A protein surface that mixes exposed hydrophobic side chains with lysines and arginines poses a double problem: a partner must cover the oily parts without stranding the charges around them. The NADPH-dependent oxidoreductase of Arachnia propionica offered such a site, formed largely from loops, to a three-helix minibinder of 69 residues. No binding was measured; every structure and outcome here is a computed prediction.

Target sequence: MRIGIIEGATRPGSNTSVVTRWVLEQVPEGVEVVHLPLTEHVLPLFNWEKHPMAAGRQYPTEAIQAWADAVNDCDGFVFVVPEYNHGIPGGLKNAIDWLGSELWGKASAFVGVGADSGVRAVEQLRLVLANFNQYSIRSQVSLSIFRDIADGAVQASDQKSKDLAGLFEELTATVAKLKG

Starting binder: SRYLREMIDKAAEMFAKVDASLDGDASPEERRAALREGQEPLIAEFRGDPKYSDRAIEEVKLMFKIALQ

The predicted pose of the binder on its target:
């Protein structure tokens, strides 16, 4: 199975990059991952006349096509999500707005990061992904920039590391069920 | 269902084929009508094959409903 680790920050050098590195270091054995940083997938603001759910996976630019193909190749996702103004980053919403069947019926998990651990952004993203009939897992990891990040690194408690291991365990089990 | 991804892939193929068959000046309404017509034989194909569960067919139908907005 292939899991996309979506780095949801739209600016370089963010705490989201630090958290994403921590997630990537703890990928379970036998799970293939791809790192999908939004800073490397620069998309126009969604302005297309076609509904992406009916796009047939054919998109108007190479940048959009590459993003859609990378997402389509994943069986499930971990979204590492900062909270921008009590919501998800506008660039993350826009990247999702370009997609259709690439997300449909897949599994997702969430790692929130922020001053209040990104919990509002994670709840908003769960609502967004519900439109794609996704299997969003109950478990999540929530990291405070004040308590859980120091000196450019996640200073994870044993409990946060166990929570992340449990998140991957639940996500991979859900993906396995969906694949049969 | 392990066949759901296959069904979604077939739906994406159908959308691409409909777009390839349309006039370059087709209206959004004409495109939606063509997509609606294209989905019916595909759903019938799924119903005719016992490997496709009723639940998986309903998930594909939900995707079609969203696609035709």
């Amino acid at each position: 199975m292939r899991i996309g680790i979506i780095e949801g920050a739209t600016r370089p050098g963010s705490n989201t990059s630090v958290v994403t590195r921590w997630v990537l270091e703890q990928v379970p054995e036998g799970v293939e991952v791809v790192h999908l940083p939004l800073t490397e997938h620069v998309l126009p603001l969604f302005n297309w006349e076609k509904h992406p759910m009916a796009a047939g996976r054919q998109y108007p630019t190479e940048a959009i096509q590459a993003w859609a193909d990378a997402v389509n190749d994943c069986d499930g996702f971990v979204f590492v999500v900062p909270e921008y103004n009590h919501g998800i980053p506008g660039g993350l919403k826009n990247a999702i707005d370009w997609l259709g069947s690439e997300l449909w019926g897949k599994a997702s998990a969430f790692v929130g990061v922020g001053a209040d651990s990104g919990v509002r952004a994670v709840e908003q993203l769960r609502l967004v992904l519900a439109n794609f009939n996704q299997y969003s897992i109950r478990s999540q990891v929530s990291l405070s920039i004040f308590r859980d990040i120091a000196d450019g690194a996640v200073q994870a408690s044993d409990q946060k590391s166990k929570d992340l291991a449990g998140l991957f365990e639940e996500l991979t089990a859900t993906v396995a069920k969906l694949k049969g | 269902s392990r066949y759901l991804r296959e069904m979604i892939d077939k739906a994406a193929e159908m959308f691409a084929k409909v777009d390839a068959s349309l006039d370059g000046d087709a209206s959004p309404e004409e495109r939606r009508a063509a997509l609606r017509e294209g989905q019916e034989p595909l759903i019938a194909e799924f119903r005719g094959d016992p490997k496709y569960s009723d639940r998986a067919i309903e998930e594909v139908k939900l995707m079609f409903k969203i696609a035709l907005q």

At the outset, the binder's third helix laid L62, M63, I66 and A67 across the patch around target M53 and W104. On its first helix, R5 hydrogen-bonded to the backbone of target S101 and W104, while D9 and D19 formed salt bridges with target R57 and K50, respectively. Each variant was compared with the template, the best design so far.

The F15->Y + I66->V variant was built from the starting design and was predicted to be the stronger binder. Y15 rested against target A54, as the phenylalanine had, and the smaller V66 still reached target M53 and W104. These unchanged contacts did not explain the gain, but both edits were carried forward in the new template.

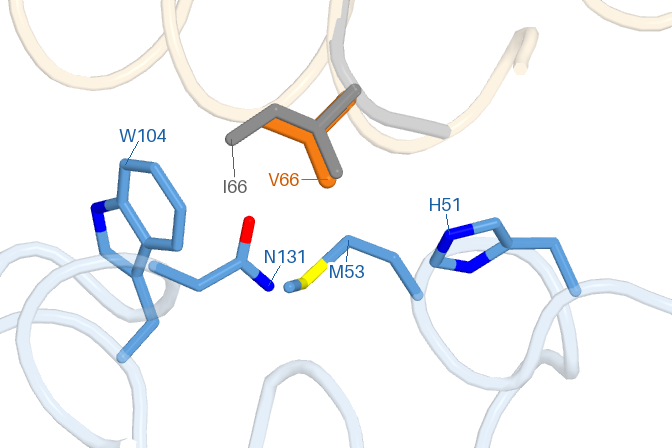
I66->V beside target H51, M53, W104 and N131, with the old side chain gray, the new one orange and target residues blue. Only one of the repeated predictions is pictured each time, with dashes for its possible hydrogen bonds; the text goes by what most predictions agree on, which may be fewer bonds.

With R5->I + L62->T, the predicted hold on the target became far looser. Isoleucine lost the arginine's hydrogen bonds to the backbone of target S101 and W104 and made no lasting contact of its own. T62 still touched target W104, but with less nonpolar surface to offer. Either loss could have mattered.

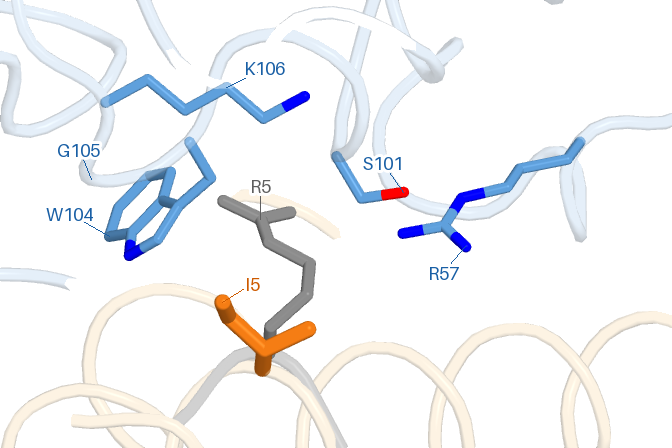
R5->I with target R57, S101, W104 and K106.

When the binder took on R2->E + A12->L, its modelled engagement was severely impaired. Position 2 only grazed the target's C-terminus before and after, and L12 met target G56 and R57 as alanine had. The contacts gave no clear cause, although leucine may have been too bulky so near the target backbone.

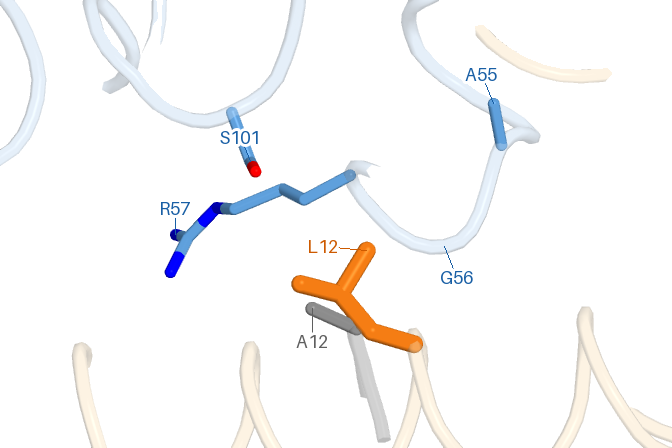
A12->L with target A55, G56, R57 and S101.

The S1->A + D9->V variant was expected to bind more weakly than the template. Position 1 still just brushed target L178, but valine could not replace the salt bridge to target R57, which also lost contact with binder A12. The aspartate may have held that flexible arginine in place.

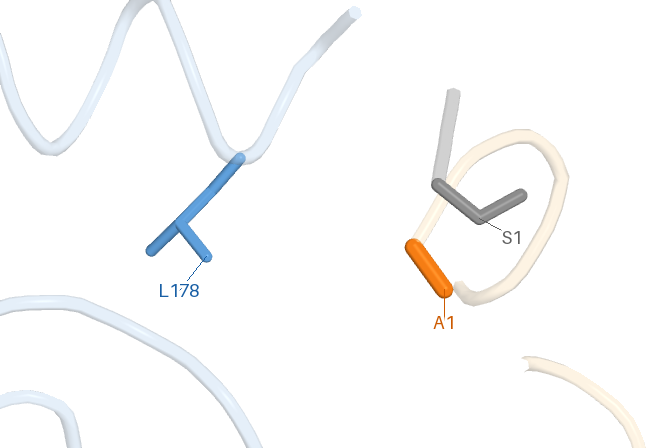
S1->A next to target L178.

The edits D9->I + V66->T loosened the computed hold. Again the bridge to target R57 disappeared. T66 gained a hydrogen bond, involving backbone, to target H51 and kept target M53, but it lost target W104. Threonine resembles valine in shape, yet its hydroxyl plausibly suited this hydrophobic patch less well.

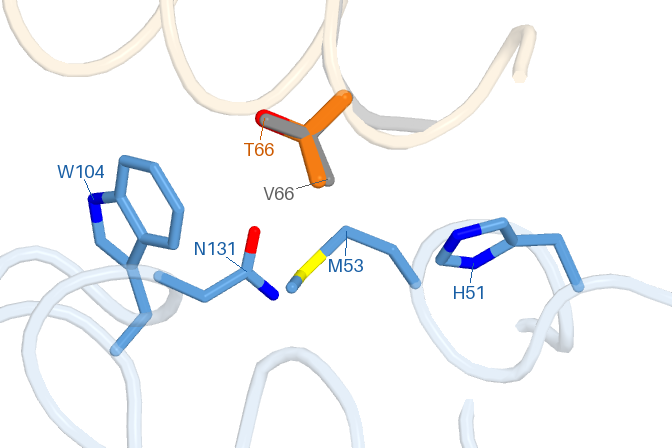
V66->T among target H51, M53, W104 and N131.

On adopting R31->Q + V66->I, the binder was predicted to engage less well. R31 had lain against target K50, despite their like charges, and hydrogen-bonded to the backbone of target A54; glutamine merely skimmed target E49. Restoring isoleucine left the partners of position 66 unchanged, so the cost could have come from the lost arginine contacts, the extra bulk or both.

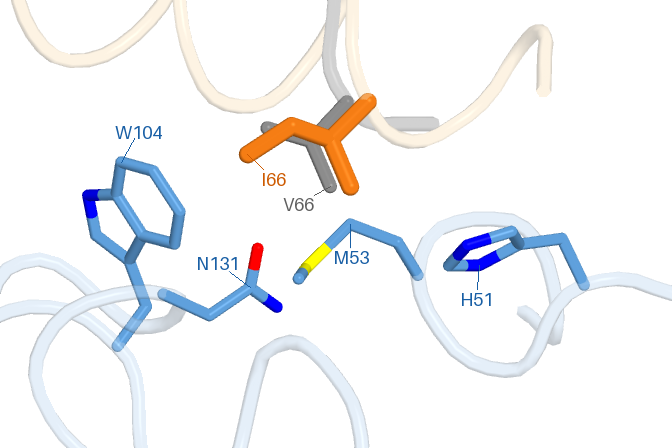
V66->I among target H51, M53, W104 and N131.

Built from the same template, A12->S + Y15->K was by far the weaker binder in prediction. S12 stayed against target G56 and R57, and K15 even added a hydrogen bond to the backbone of target M53, while binder R31 lost its bond to target A54. Trading an aromatic ring for a positive charge near a basic loop may have hurt, as may burying the serine hydroxyl.

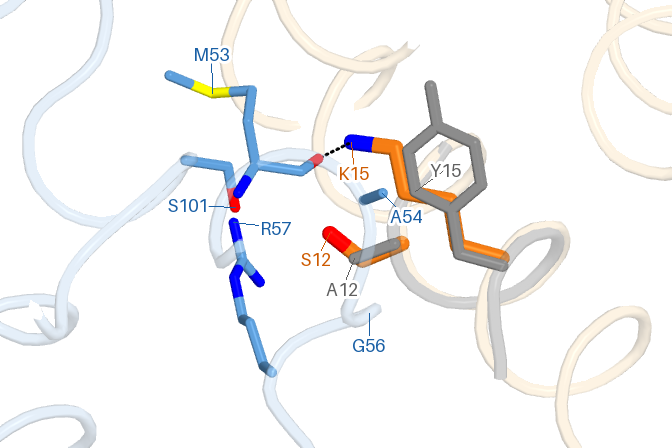
Y15->K + A12->S with target M53, A54, G56, R57 and S101.

The effect of D9->L + E59->K was a much looser modelled hold. Leucine scarcely reached target R57, and K59 exchanged the glutamate's hydrogen bond to target N133 for one, involving backbone, to target W104. Together the edits removed two acids and added a base, probably a poor match for a site carrying several positive charges.

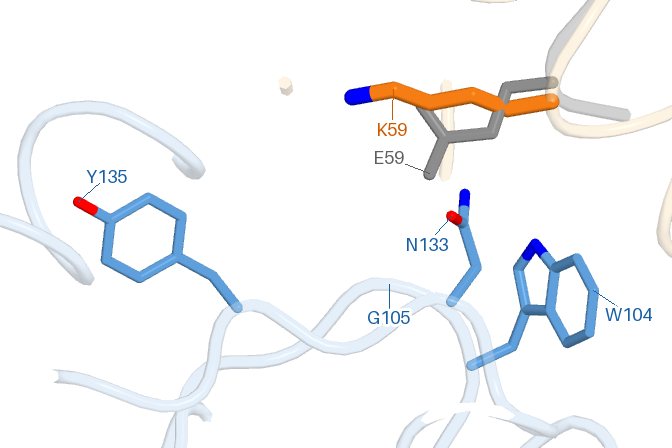
E59->K with target W104, G105, N133 and Y135.

Once the binder carried R31->W + Q69->Y, its expected engagement was impaired. Tryptophan covered target K50 and A54 but gave up the hydrogen bond to the latter's backbone. Y69, like the glutamine, hardly met target H51. The added aromatic surface apparently bought too little, even with binder L35 now reaching target A54.

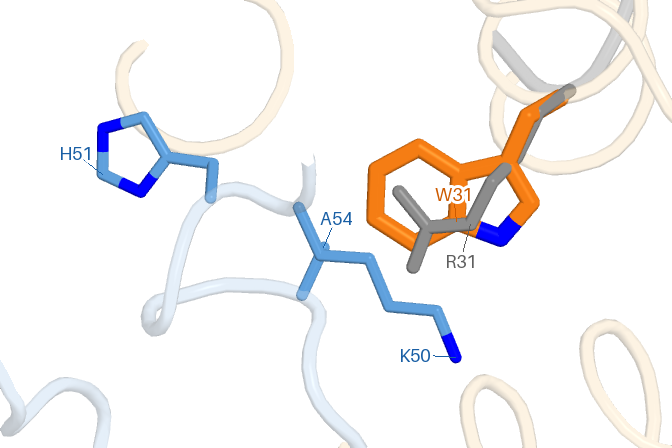
R31->W beside target K50, H51 and A54.

The I8->H + E59->L variant came out as a far weaker predicted binder. Histidine lost the isoleucine's close fit against target W104, and leucine could not hydrogen-bond to target N133. Binder R5, though unedited, also lost its bonds to the target backbone, which suggested that the disturbance had spread along the first helix.

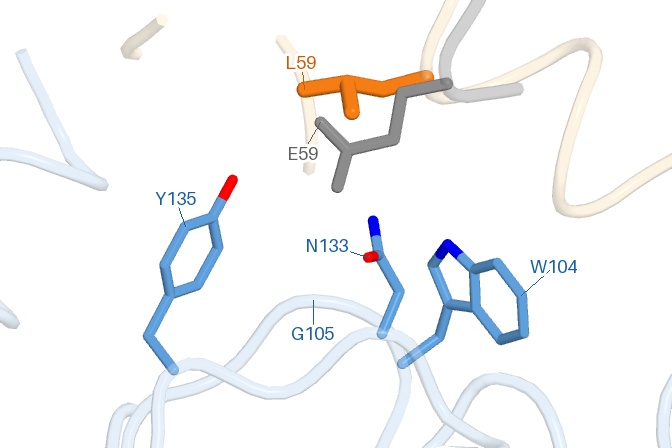
E59->L with target W104, G105, N133 and Y135.

Under R31->Y + E59->S, the computed hold was neither appreciably tighter nor looser, and the template stayed. Tyrosine made only glancing contact with target K50 and A54, whereas serine hydrogen-bonded to both target W104 and N133. A short polar group could thus serve at position 59 without a charge, though a gain there might have masked a loss at 31.

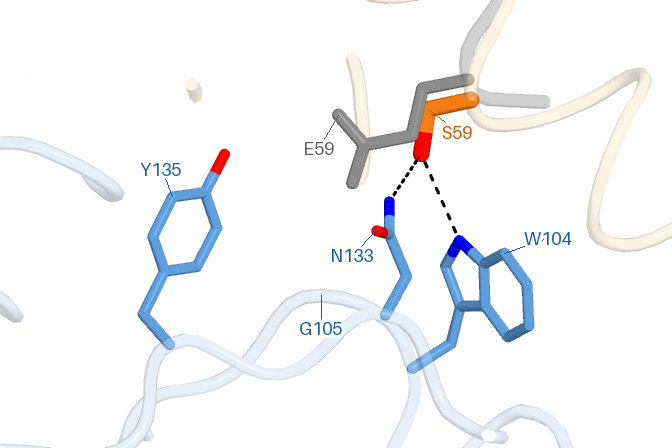
E59->S with target W104, G105, N133 and Y135.

With R2->Y + R31->P in place, engagement was predicted to suffer greatly. Y2 settled against target K179 and G180, but P31 had no steady contact with the target. Proline also lacks the amide hydrogen used in helical bonding, so it may have unsettled the binder's second helix.

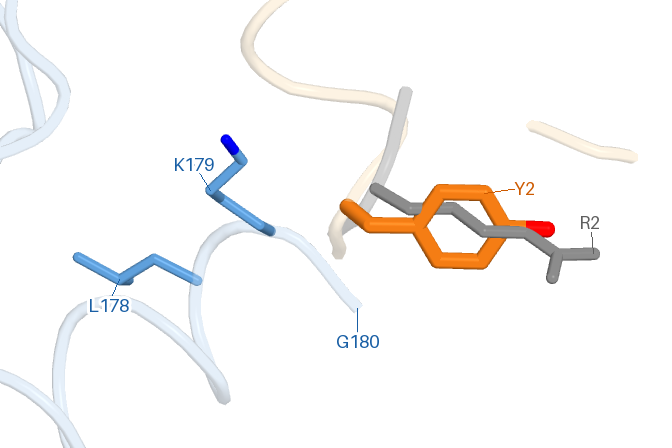
R2->Y near target L178, K179 and G180.

The A16->M + V66->M variant was modelled as the weaker binder. M16 lay against target G56 and Q58, which alanine had only approached, and M66 retained target M53 and W104. No lost contact explained the decline; the longer chains may have crowded the interface or paid a price for becoming ordered.

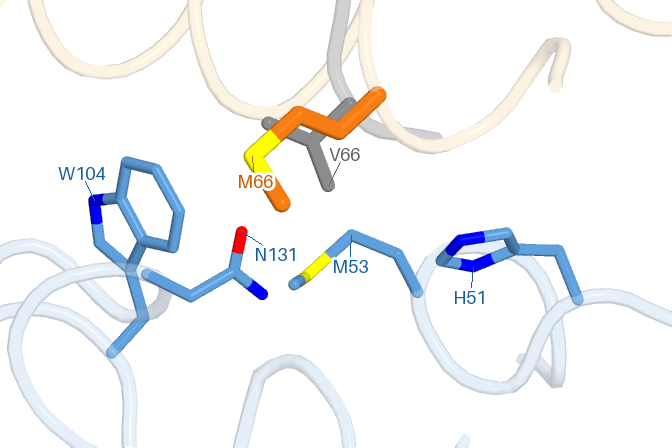
V66->M among target H51, M53, W104 and N131.

The edits R31->Y + M63->Y left the predicted hold about the same and were not kept. Y63 covered target M53 and W104, reached target S101 and hydrogen-bonded to the M53 backbone. Meanwhile Y31 gave up the arginine's close contacts, and binder E59 lost its bond to target N133. Position 63 appeared to have room for a ring, with gains and losses perhaps cancelling.

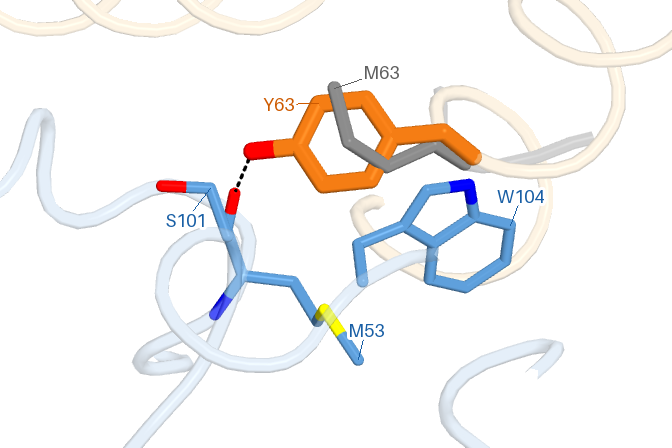
M63->Y with target M53, S101 and W104.

When R2->N + E59->M was introduced, expected engagement declined. N2 brushed only target L178. M59 leaned on target Y135 and made a backbone hydrogen bond with target W104, but the bond to target N133 was gone. As with leucine, a nonpolar side chain seemed ill suited here, although the edit at position 2 may have shared the cost.

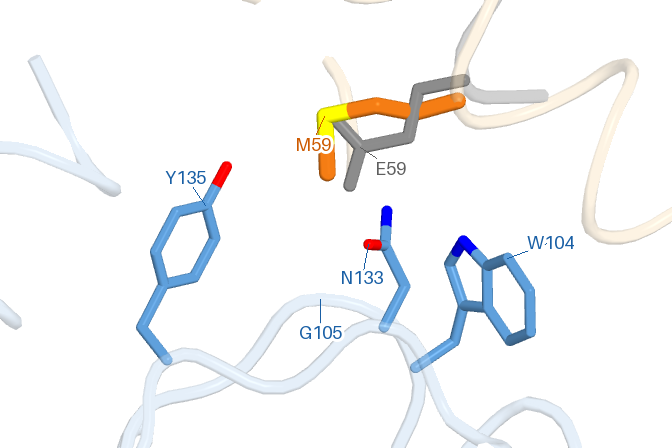
E59->M with target W104, G105, N133 and Y135.

The A12->G + M63->E variant was predicted to be much the weaker binder. No reliable bound arrangement emerged, so its contacts could not be read. Glutamate would have pressed a charge against target M53 and W104, while glycine removed the methyl group facing target G56 and R57 and may have destabilized the first helix.

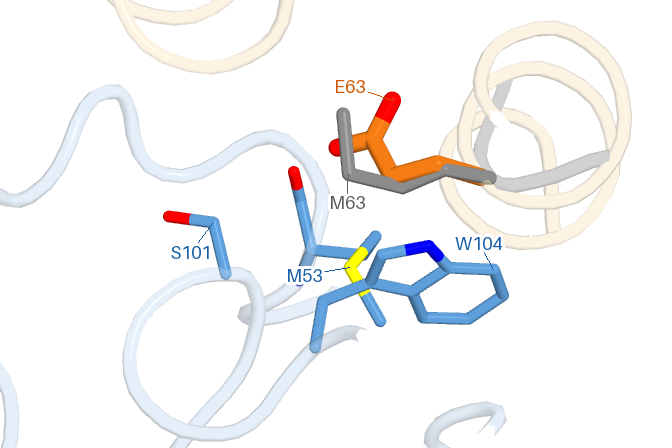
M63->E with target M53, S101 and W104.

With D19->Q + E59->N, the computed hold became tighter. Q19 gave up the salt bridge to target K50, instead lying along that side chain and hydrogen-bonding to the backbone of target A54, roles that binder R31 relinquished. N59 bonded to target W104 in place of N133, and binder S1 and R2 formed backbone bonds with target L178 and K179. Neutral amides plausibly cost less to strip of water than acids, though neither edit was tested alone. Both entered the template.

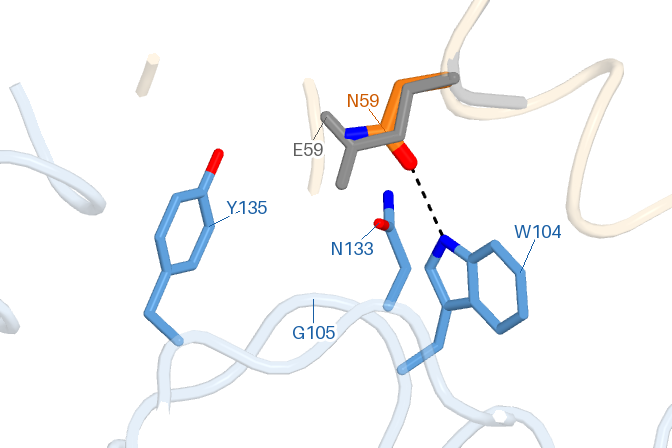
E59->N with target W104, G105, N133 and Y135.

After E37->A + A56->D, the binder's predicted engagement was essentially preserved. Neither position made a steady contact with the target before or after, which probably explained why moving a negative charge between them mattered so little. The template was retained.

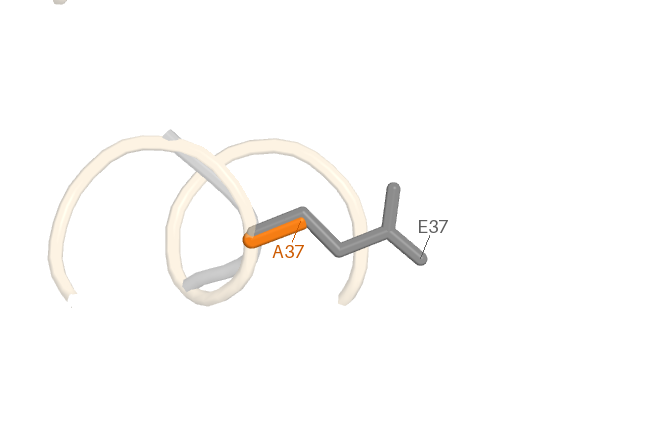
E37->A, with no target residue near enough to be drawn.

The best design overall therefore carried F15->Y + D19->Q + E59->N + I66->V. It was predicted to bind far better than the starting design, through a confidently modelled interface in which R31 now formed a salt bridge with target E49.

Final binder: SRYLREMIDKAAEMYAKVQASLDGDASPEERRAALREGQEPLIAEFRGDPKYSDRAIENVKLMFKVALQ

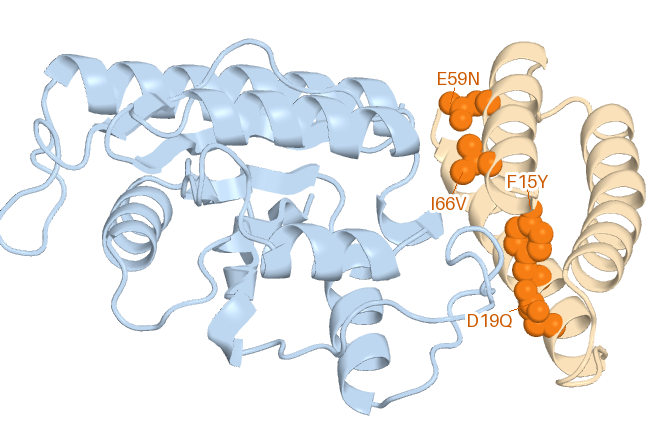
The whole final complex, with the target pale blue, the binder pale orange and side chains that differ from the start as orange spheres.

Because edits always came in pairs, preferences at single positions remained inferences. The predictions favored a hydrophobic cover for target M53 and W104, supplied by binder I8, L62, M63, V66 and A67, with compact valine at 66 and methionine or possibly tyrosine at 63. Along the target loop from K50 to R57, they favored aspartate at binder position 9 to pair with R57, alanine at 12 and 16, an aromatic ring at 15 and glutamine at 19. Arginine was favored at 5, where it reached the target backbone, and was never bettered at 2 or 31. Position 59 suited a short, neutral hydrogen-bonding side chain, asparagine or perhaps serine.

The predictions disfavored polar or charged groups in the hydrophobic cover, nonpolar replacements at 5, 9 and 59, lysine at 15 or 59, proline at 31, and any of the tested departures from alanine at 12.